Q: The target is an SCP2 domain-containing protein from Actinomycetes.

Target sequence: MASLEQCRAAAEQLAARLRGDPATDKEPPDPDLIAAARVDRTLSCRLTDLGGFLSARLRDGALENITARAGEPPNPRADIRLAMTGDDLLRLADGSLALAAAMASGRVRVNASFKDLLRLRTLL

Starting minibinder: SLDDEEFEIGGPLSPEAEEILEEVIKELKKKGKLTKKEQKKIIKRIVKKRAGEKDEKFFQIIYLRFYLVHGDEVPVVDN

Computed backbone of the complex, before any changes:
Amino acid sequence: MASLEQCRAAAEQLAARLRGDPATDKEPPDPDLIAAARVDRTLSCRLTDLGGFLSARLRDGALENITARAGEPPNPRADIRLAMTGDDLLRLADGSLALAAAMASGRVRVNASFKDLLRLRTLL
Amino acid sequence: SLDDEEFEIGGPLSPEAEEILEEVIKELKKKGKLTKKEQKKIIKRIVKKRAGEKDEKFFQIIYLRFYLVHGDEVPVVDN
Repeated sequence: MASLEQCRAAAEQLAARLRGDPATDKEPPDPDLIAAARVDRTLSCRLTDLGGFLSARLRDGALENITARAGEPPNPRADIRLAMTGDDLLRLADGSLALAAAMASGRVRVNASFKDLLRLRTLL
Repeated sequence: SLDDEEFEIGGPLSPEAEEILEEVIKELKKKGKLTKKEQKKIIKRIVKKRAGEKDEKFFQIIYLRFYLVHGDEVPVVDN
């Protein structure tokens, strides 16, 4: 079973992929979509098996200020809200679980506006 | 559509939406390589055929589920 700190570190690994850091092999995001989606969004991820959550900020195509806390995400709700087990977050970060497959099986759930969901696809 | 309207992806779809999504995947696989615009047009046509005049949100849920979850199952041509 994953810990909150393991999940925070996994989220940092995913964030590095979005930035195109040398520590990842993921391609940089599509520049046209980054330019069109230069908005500031809050993001939360409930870790359904751990009684905790991650918070982050999506700004300029980058995921920033990743924190992990026990309990439930506070009000007001984040703009983009994810839910998954901590173990599945680790699998997303190490590449052993594809996000599309996780959503198809119901392992990952995402709540957001139409435009924010399109932004999410282009980043991942 | 409404910019503030929210969608859940990864949760269950209604039985009607699931049937339509299955037809969408099947029909797009049959048609071979299409642009994303052509795919969206075909999806809209199937939704209208199967469900009649539903609101825009019903189409958007099926389109989002296809695009986010099933898009890699079907060949696409970049334009």

A: All structures and binding effects described here are computed, not measured.

Q: The first trial changes the binder's isoleucine 9 to valine, in its strand. What happens?

A: The mutation is predicted to be tolerated, with no gain, so the starting design remains the parent. Like isoleucine, valine hydrogen-bonds backbone to backbone with target Val110 and rests against target Leu117; it also meets target Met103. Both side chains are branched, nonpolar and suited to a strand.

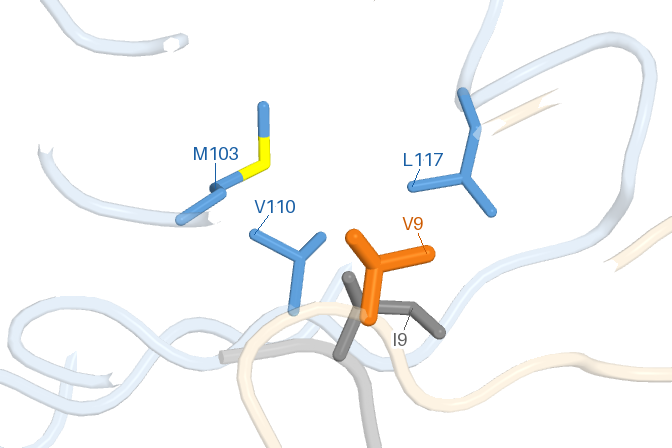
Isoleucine 9 to valine near target Met103, Val110 and Leu117, with the old side chain gray, the new one orange and target residues blue. Dashes in these pictures mark polar contacts in a single prediction; only those that persist from model to model count as bonds in the text.

Q: What about glutamate 8 to phenylalanine in the strand, with arginine 65 to isoleucine and valine 69 to alanine in the third helix?

A: Predicted binding is far weaker, and the parent stays. The binder cannot be placed reliably, so new contacts are unknown. Phenylalanine cannot keep Glu8's salt bridge to target Arg109, and alanine offers target Met103 and Ala104 less surface than Val69 does. Arg65 only grazes that pair in the parent.

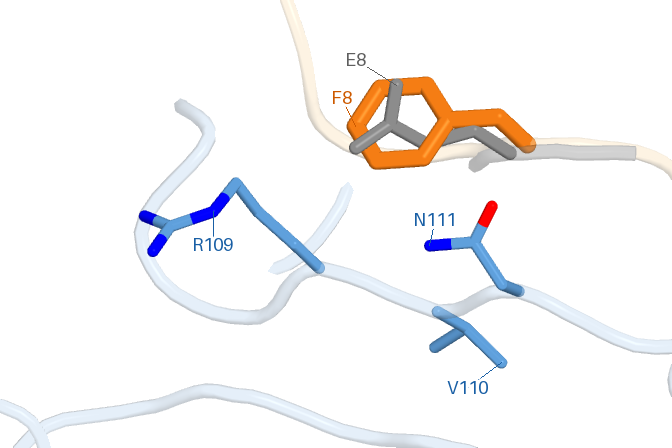
Glutamate 8 to phenylalanine beside target Arg109, Val110 and Asn111.

Q: And phenylalanine 7 to glycine with glutamate 8 to alanine, both in the strand?

A: The pair is predicted to be severely damaging and is dropped. No dependable complex emerges. In the parent, Phe7 pairs its backbone with target Ala112 and covers target Phe114 and Leu117. Losing its ring and Glu8's charge, while adding flexible glycine, probably undermines the strand's hold.

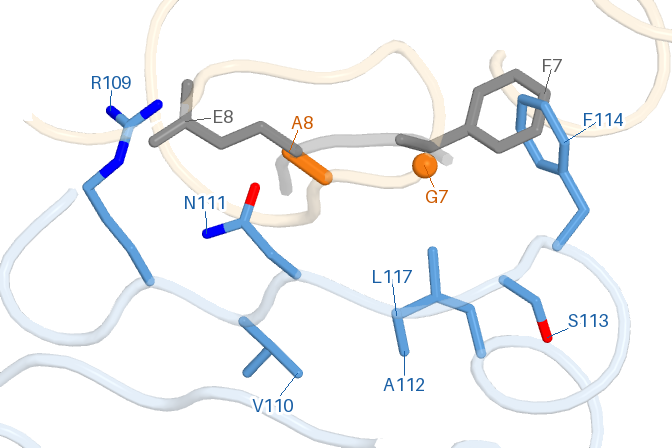
Phenylalanine 7 to glycine and glutamate 8 to alanine near target Arg109, Ala112, Phe114 and Leu117.

Q: How does phenylalanine 59 to lysine, in the third helix, fare?

A: Predicted binding is essentially unchanged, so the parent stands. Neither residue keeps a contact with the target, which may be why such different chemistry is accepted.

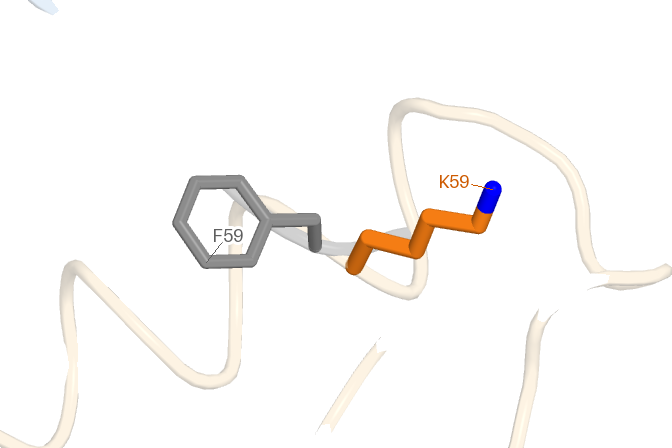
Phenylalanine 59 to lysine, with no target residue close enough to show.

Q: Next come isoleucine 9 to histidine in the strand, and leucine 68 to valine and valine 69 to isoleucine in the third helix.

A: These are predicted to weaken binding sharply and are discarded. The binder's placement becomes uncertain. Histidine brings polarity where Ile9 meets target Leu117, and valine is shorter than Leu68, which reaches target Leu117 and Arg121. Either could disturb this largely nonpolar patch, as could the extra bulk at 69.

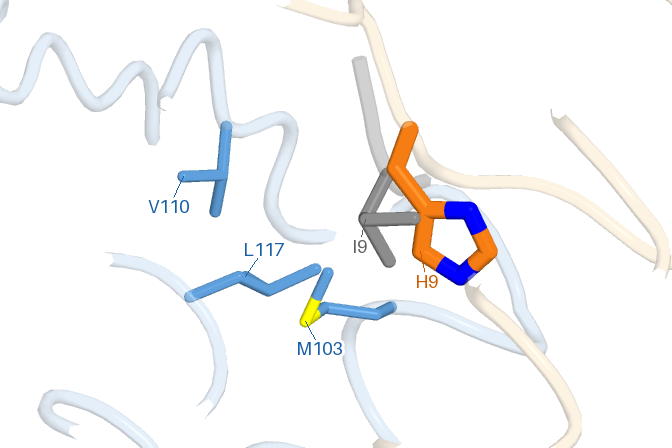
Isoleucine 9 to histidine near target Met103, Val110 and Leu117.

Q: What does proline 75 to glutamate do in the binder's tail?

A: It is predicted to be neutral and is not kept. Neither proline nor glutamate engages the target steadily.

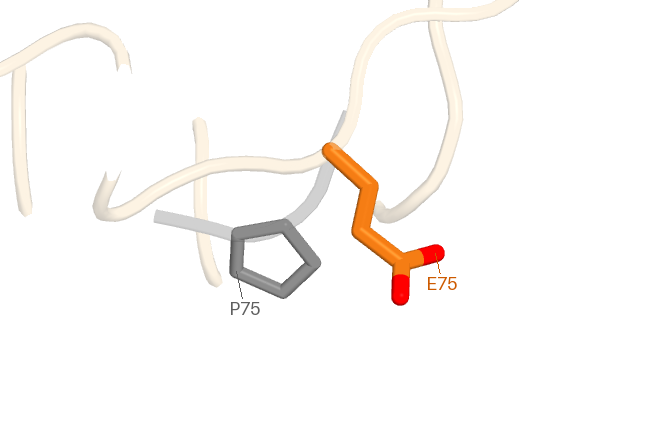
Proline 75 to glutamate, with no target residue in range.

Q: Take aspartate 3 to isoleucine in the opening loop, with phenylalanine 7 to tyrosine and leucine 68 to alanine.

A: The combination is predicted to impair binding, and the parent stays. Its docking is too uncertain to read. Asp3 only brushes target Ser113 and Lys115 in the parent, so likelier causes are the hydroxyl added near target Phe114 and Leu117, or the loss of Leu68's bulk.

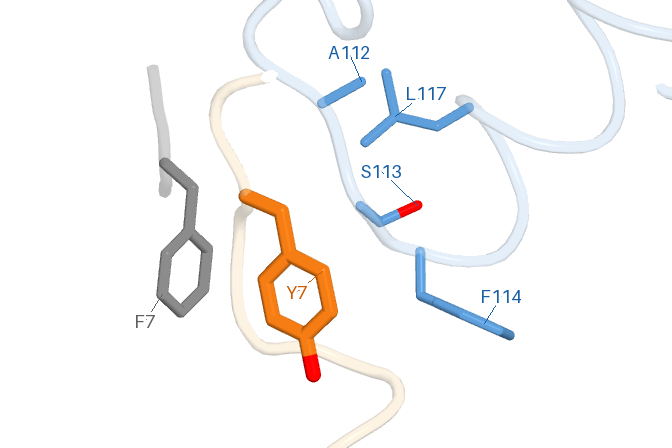
Phenylalanine 7 to tyrosine near target Ala112, Phe114 and Leu117.

Q: What of glutamine 60 to leucine and tyrosine 67 to phenylalanine, both in the third helix?

A: Together they are predicted to be tolerated, without displacing the parent. Leucine lies against target Phe114 as glutamine does. Phenylalanine keeps tyrosine's contacts with target Leu118 and Arg121 and adds a backbone hydrogen bond to the latter, while binder Leu64 loses touch with Leu118. The hydroxyl seems dispensable here.

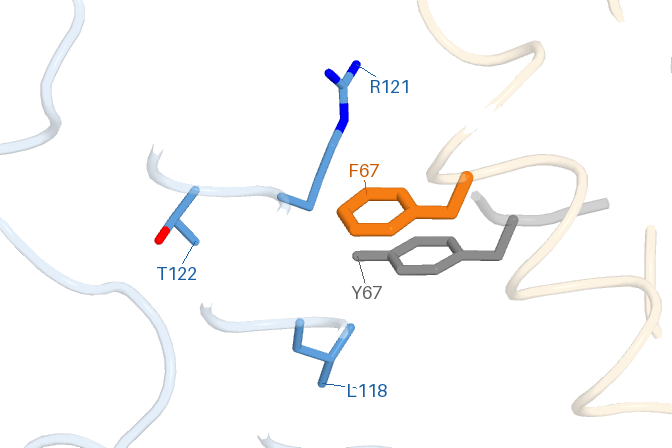
Tyrosine 67 to phenylalanine beside target Leu118, Arg121 and Thr122.

Q: And valine 69 to alanine by itself?

A: Predicted binding is weaker, so valine stays. Valine touches target Met103 and Ala104, whereas alanine reaches only Ala104. Binder Leu68 picks up Met103, apparently without compensating. This spot seems to need more nonpolar bulk than a methyl group.

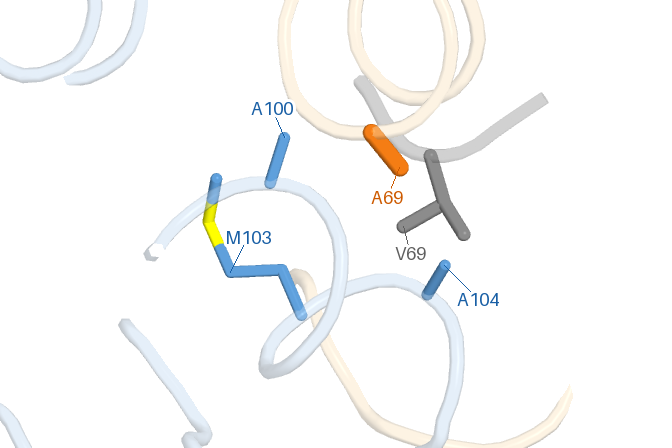
Valine 69 to alanine near target Ala100, Met103 and Ala104.

Q: Does aspartate 3 to glutamate, in the opening loop, matter?

A: No real change in binding is predicted, and the parent stands. Aspartate's faint contact with target Ser113 and Lys115 disappears, suggesting it contributes little.

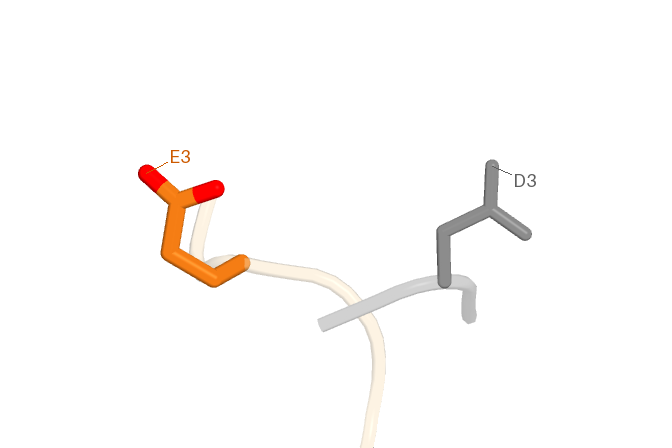
Aspartate 3 to glutamate, with the old binder overlaid on the new pose and no target residue near enough to draw.

Q: Now glutamate 6 to aspartate, just before the strand, with leucine 64 to glutamate and tyrosine 67 to glutamate in the third helix?

A: This set is predicted to be highly damaging and is dropped. The binder finds no reliable position. Leu64 normally sits against target Phe114, Leu117 and Leu118, and Tyr67 also covers Leu118; burying charges there is probably costly. The shorter aspartate may also strain Glu6's salt bridges to target Arg77 and Arg81.

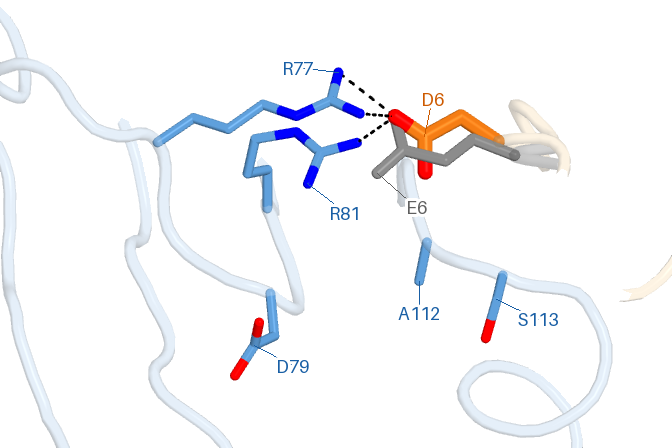
Glutamate 6 to aspartate near target Arg77, Arg81 and Ala112.

Q: What about leucine 2 to valine, aspartate 3 to tyrosine and glycine 11 to alanine, in the loops flanking the strand?

A: They are predicted to improve binding, and this becomes the parent. Val2 and Tyr3 make no lasting target contact, and Ala11, like glycine, only skims target Arg109. Binder Gly10 gains a backbone hydrogen bond to Arg109, while Leu64 loses target Leu118. The loop may be better arranged, but no single mutation can be credited.

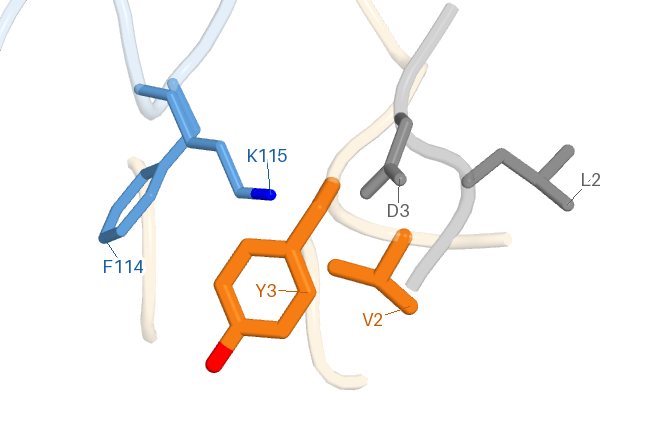
Aspartate 3 to tyrosine and leucine 2 to valine, with target Phe114 and Lys115.

Q: Next are isoleucine 9 to glycine, glycine 10 to aspartate just past the strand, and tyrosine 67 to aspartate.

A: Predicted binding is much weaker, so the parent is retained. The modelled arrangement is unreliable. Glycine removes the side chain that meets target Met103 and Leu117, and aspartate replaces a ring against target Leu118 with a charge. Changing Gly10 could also upset its bond to target Arg109.

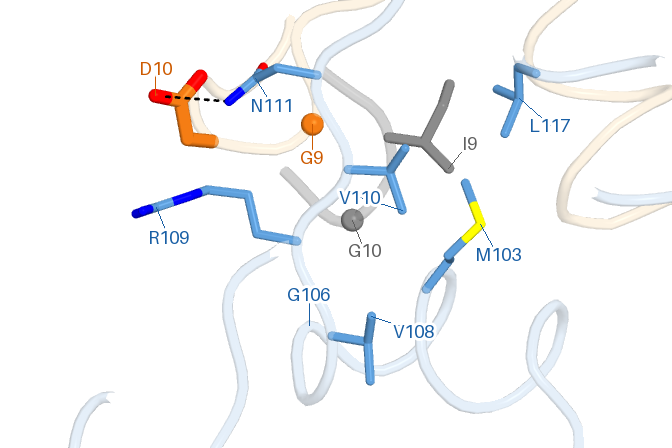
Isoleucine 9 to glycine and glycine 10 to aspartate near target Met103, Arg109, Val110 and Leu117.

Q: How about lysine 57 to arginine, in the third helix?

A: It is predicted to be advantageous and joins the parent. Neither side chain holds a target contact, so the interface does not explain the gain.

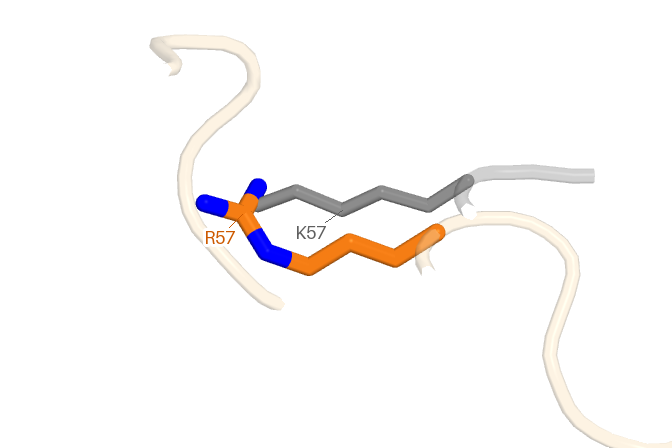
Lysine 57 to arginine, with no target residue nearby to display.

Q: What if isoleucine 9 to valine is paired with tyrosine 67 to tryptophan?

A: The pair is predicted to strengthen binding, and both are carried forward. Val9 preserves isoleucine's contacts. Trp67 keeps the backbone hydrogen bond to target Arg121, lies against target Leu118 and Arg121, and hydrogen-bonds to Leu118's backbone. Binder Tyr63 also gains Leu118, and binder Lys36 forms a salt bridge with target Asp32. Valine alone was neutral earlier, which points toward the larger ring, though tryptophan is not tested alone.

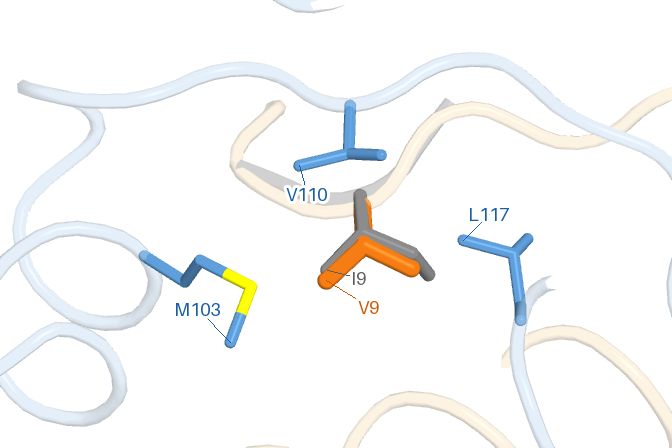
Isoleucine 9 to valine against target Met103, Val110 and Leu117.

Q: Then alanine 11 to glycine in the loop, with tyrosine 63 to leucine and tryptophan 67 to phenylalanine in the third helix?

A: These are predicted to impair binding greatly and are discarded. Leu63 loses target Leu118 and only grazes target Phe114, while Phe67 merely brushes target Arg121. The Gly10 hydrogen bond and Lys36 salt bridge also vanish, although binder Leu68 gains a backbone bond to Arg121. Phenylalanine was tolerated earlier with Tyr63 present, so shrinking both side chains may be the problem.

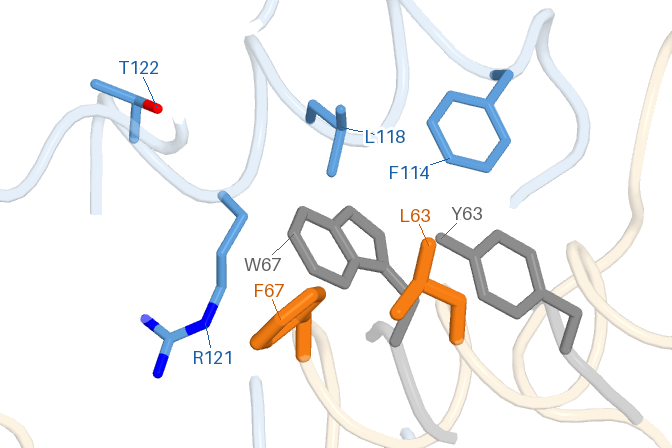
Tryptophan 67 to phenylalanine and tyrosine 63 to leucine near target Phe114, Leu118 and Arg121.

Q: What follows from glutamate 8 to lysine, proline 12 to glutamate in the loop, and glycine 71 to glutamine in the third helix?

A: Predicted binding is far weaker, and the parent stays. Lys8 still touches target Asn111 but loses the salt bridge to target Arg109, which probably repels it. Glu12 and Gln71 make no stable contact. The Gly10 bond, the Lys36 salt bridge and Trp67's bond to target Leu118 go too, despite some new packing elsewhere.

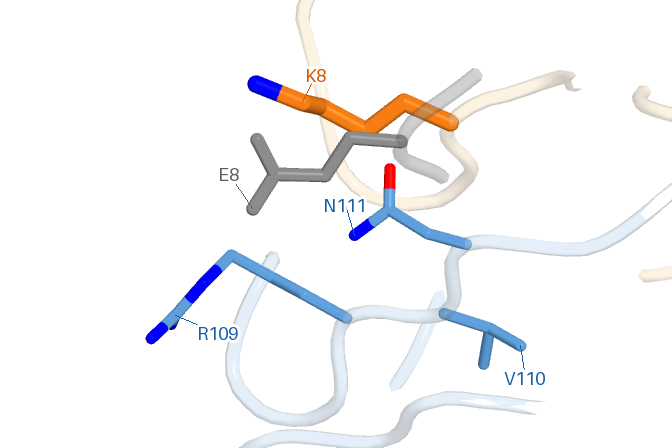
Glutamate 8 to lysine beside target Arg109, Val110 and Asn111.

Q: And lysine 36 to leucine in the second helix, with tyrosine 63 to isoleucine and glycine 71 to aspartate?

A: The trio is predicted to weaken binding markedly and is dropped. Leu36 cannot pair with target Asp32, and Ile63 keeps target Phe114 but loses Leu118. Asp71 forms a salt bridge with target Arg121, but binder Asp72 loses its own, so the bridge only moves. Trp67's hold on target Leu118 and Arg121 also loosens.

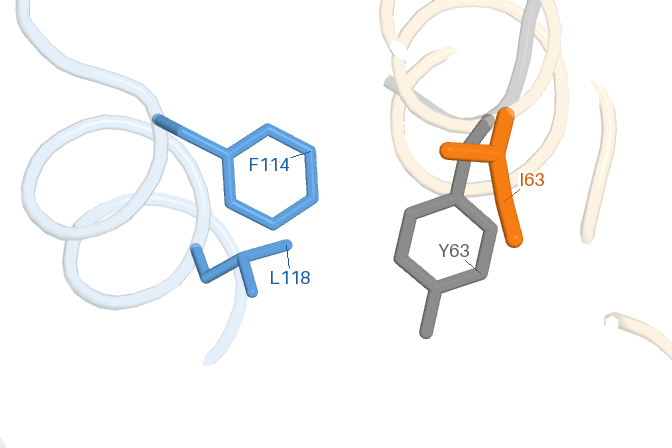
Tyrosine 63 to isoleucine near target Phe114 and Leu118.

Q: What does leucine 68 to tryptophan do in the third helix?

A: Predicted binding is stronger, making this the new parent. Tryptophan retains leucine's contacts with target Met103, Leu117, Leu120 and Arg121, extends to Val110 and Leu124, and hydrogen-bonds to Leu117's backbone. Binder Glu8 gains a hydrogen bond to target Asn111. Trp67 gives up its bond to target Leu118 and its packing against Arg121, but filling this nonpolar pocket seems to outweigh that.

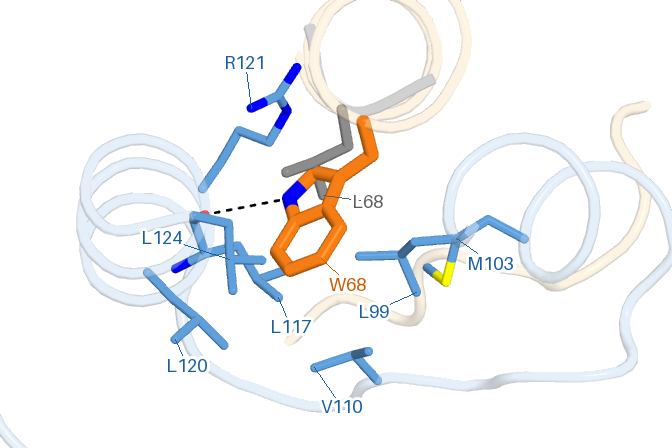
Leucine 68 to tryptophan among target Met103, Val110, Leu117, Leu120, Arg121 and Leu124.

Q: Which design is best overall?

A: That one, with a confidently modelled interface and far stronger predicted binding than the start. It carries Val2, Tyr3, Val9, Ala11, Arg57, Trp67 and Trp68.

Final sequence: SVYDEEFEVGAPLSPEAEEILEEVIKELKKKGKLTKKEQKKIIKRIVKKRAGEKDERFFQIIYLRFWWVHGDEVPVVDN

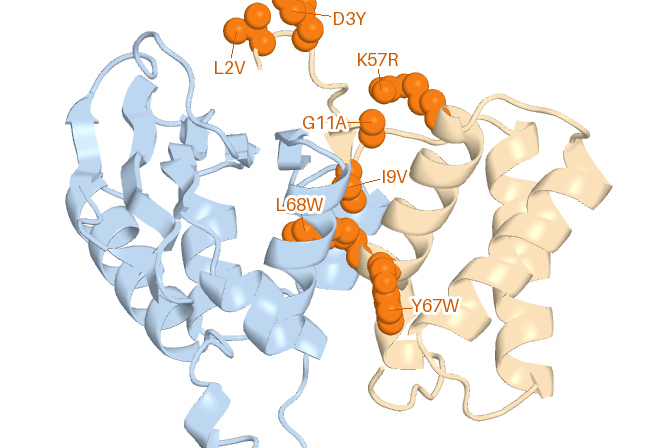
The final complex, with the target pale blue, the binder pale orange and side chains that differ from the start as orange spheres.

Q: What does this target want from a binder?

A: The predictions favor a strand that pairs with target Val110 and Ala112, carrying phenylalanine at 7 and valine or isoleucine at 9. Beside it, they favor a helix covering the target's nonpolar patch from Met103 to Phe114, Leu117 and Leu118, with tyrosine at 63, leucine at 64, a large aromatic at 67, tryptophan at 68 and valine at 69.

Around that core, the favored design matches charges: binder Glu6 with target Arg77 and Arg81, Glu8 with Arg109, Asp72 with Arg121, and Lys36 with Asp32. Positions 59 and 75 appear permissive.

The predictions disfavor alanine at 69. They also argue against glycine in the strand, losing the acid at 8, charges at 64 or 67, and smaller side chains at 63 or 68, though those warnings rest on combined mutations.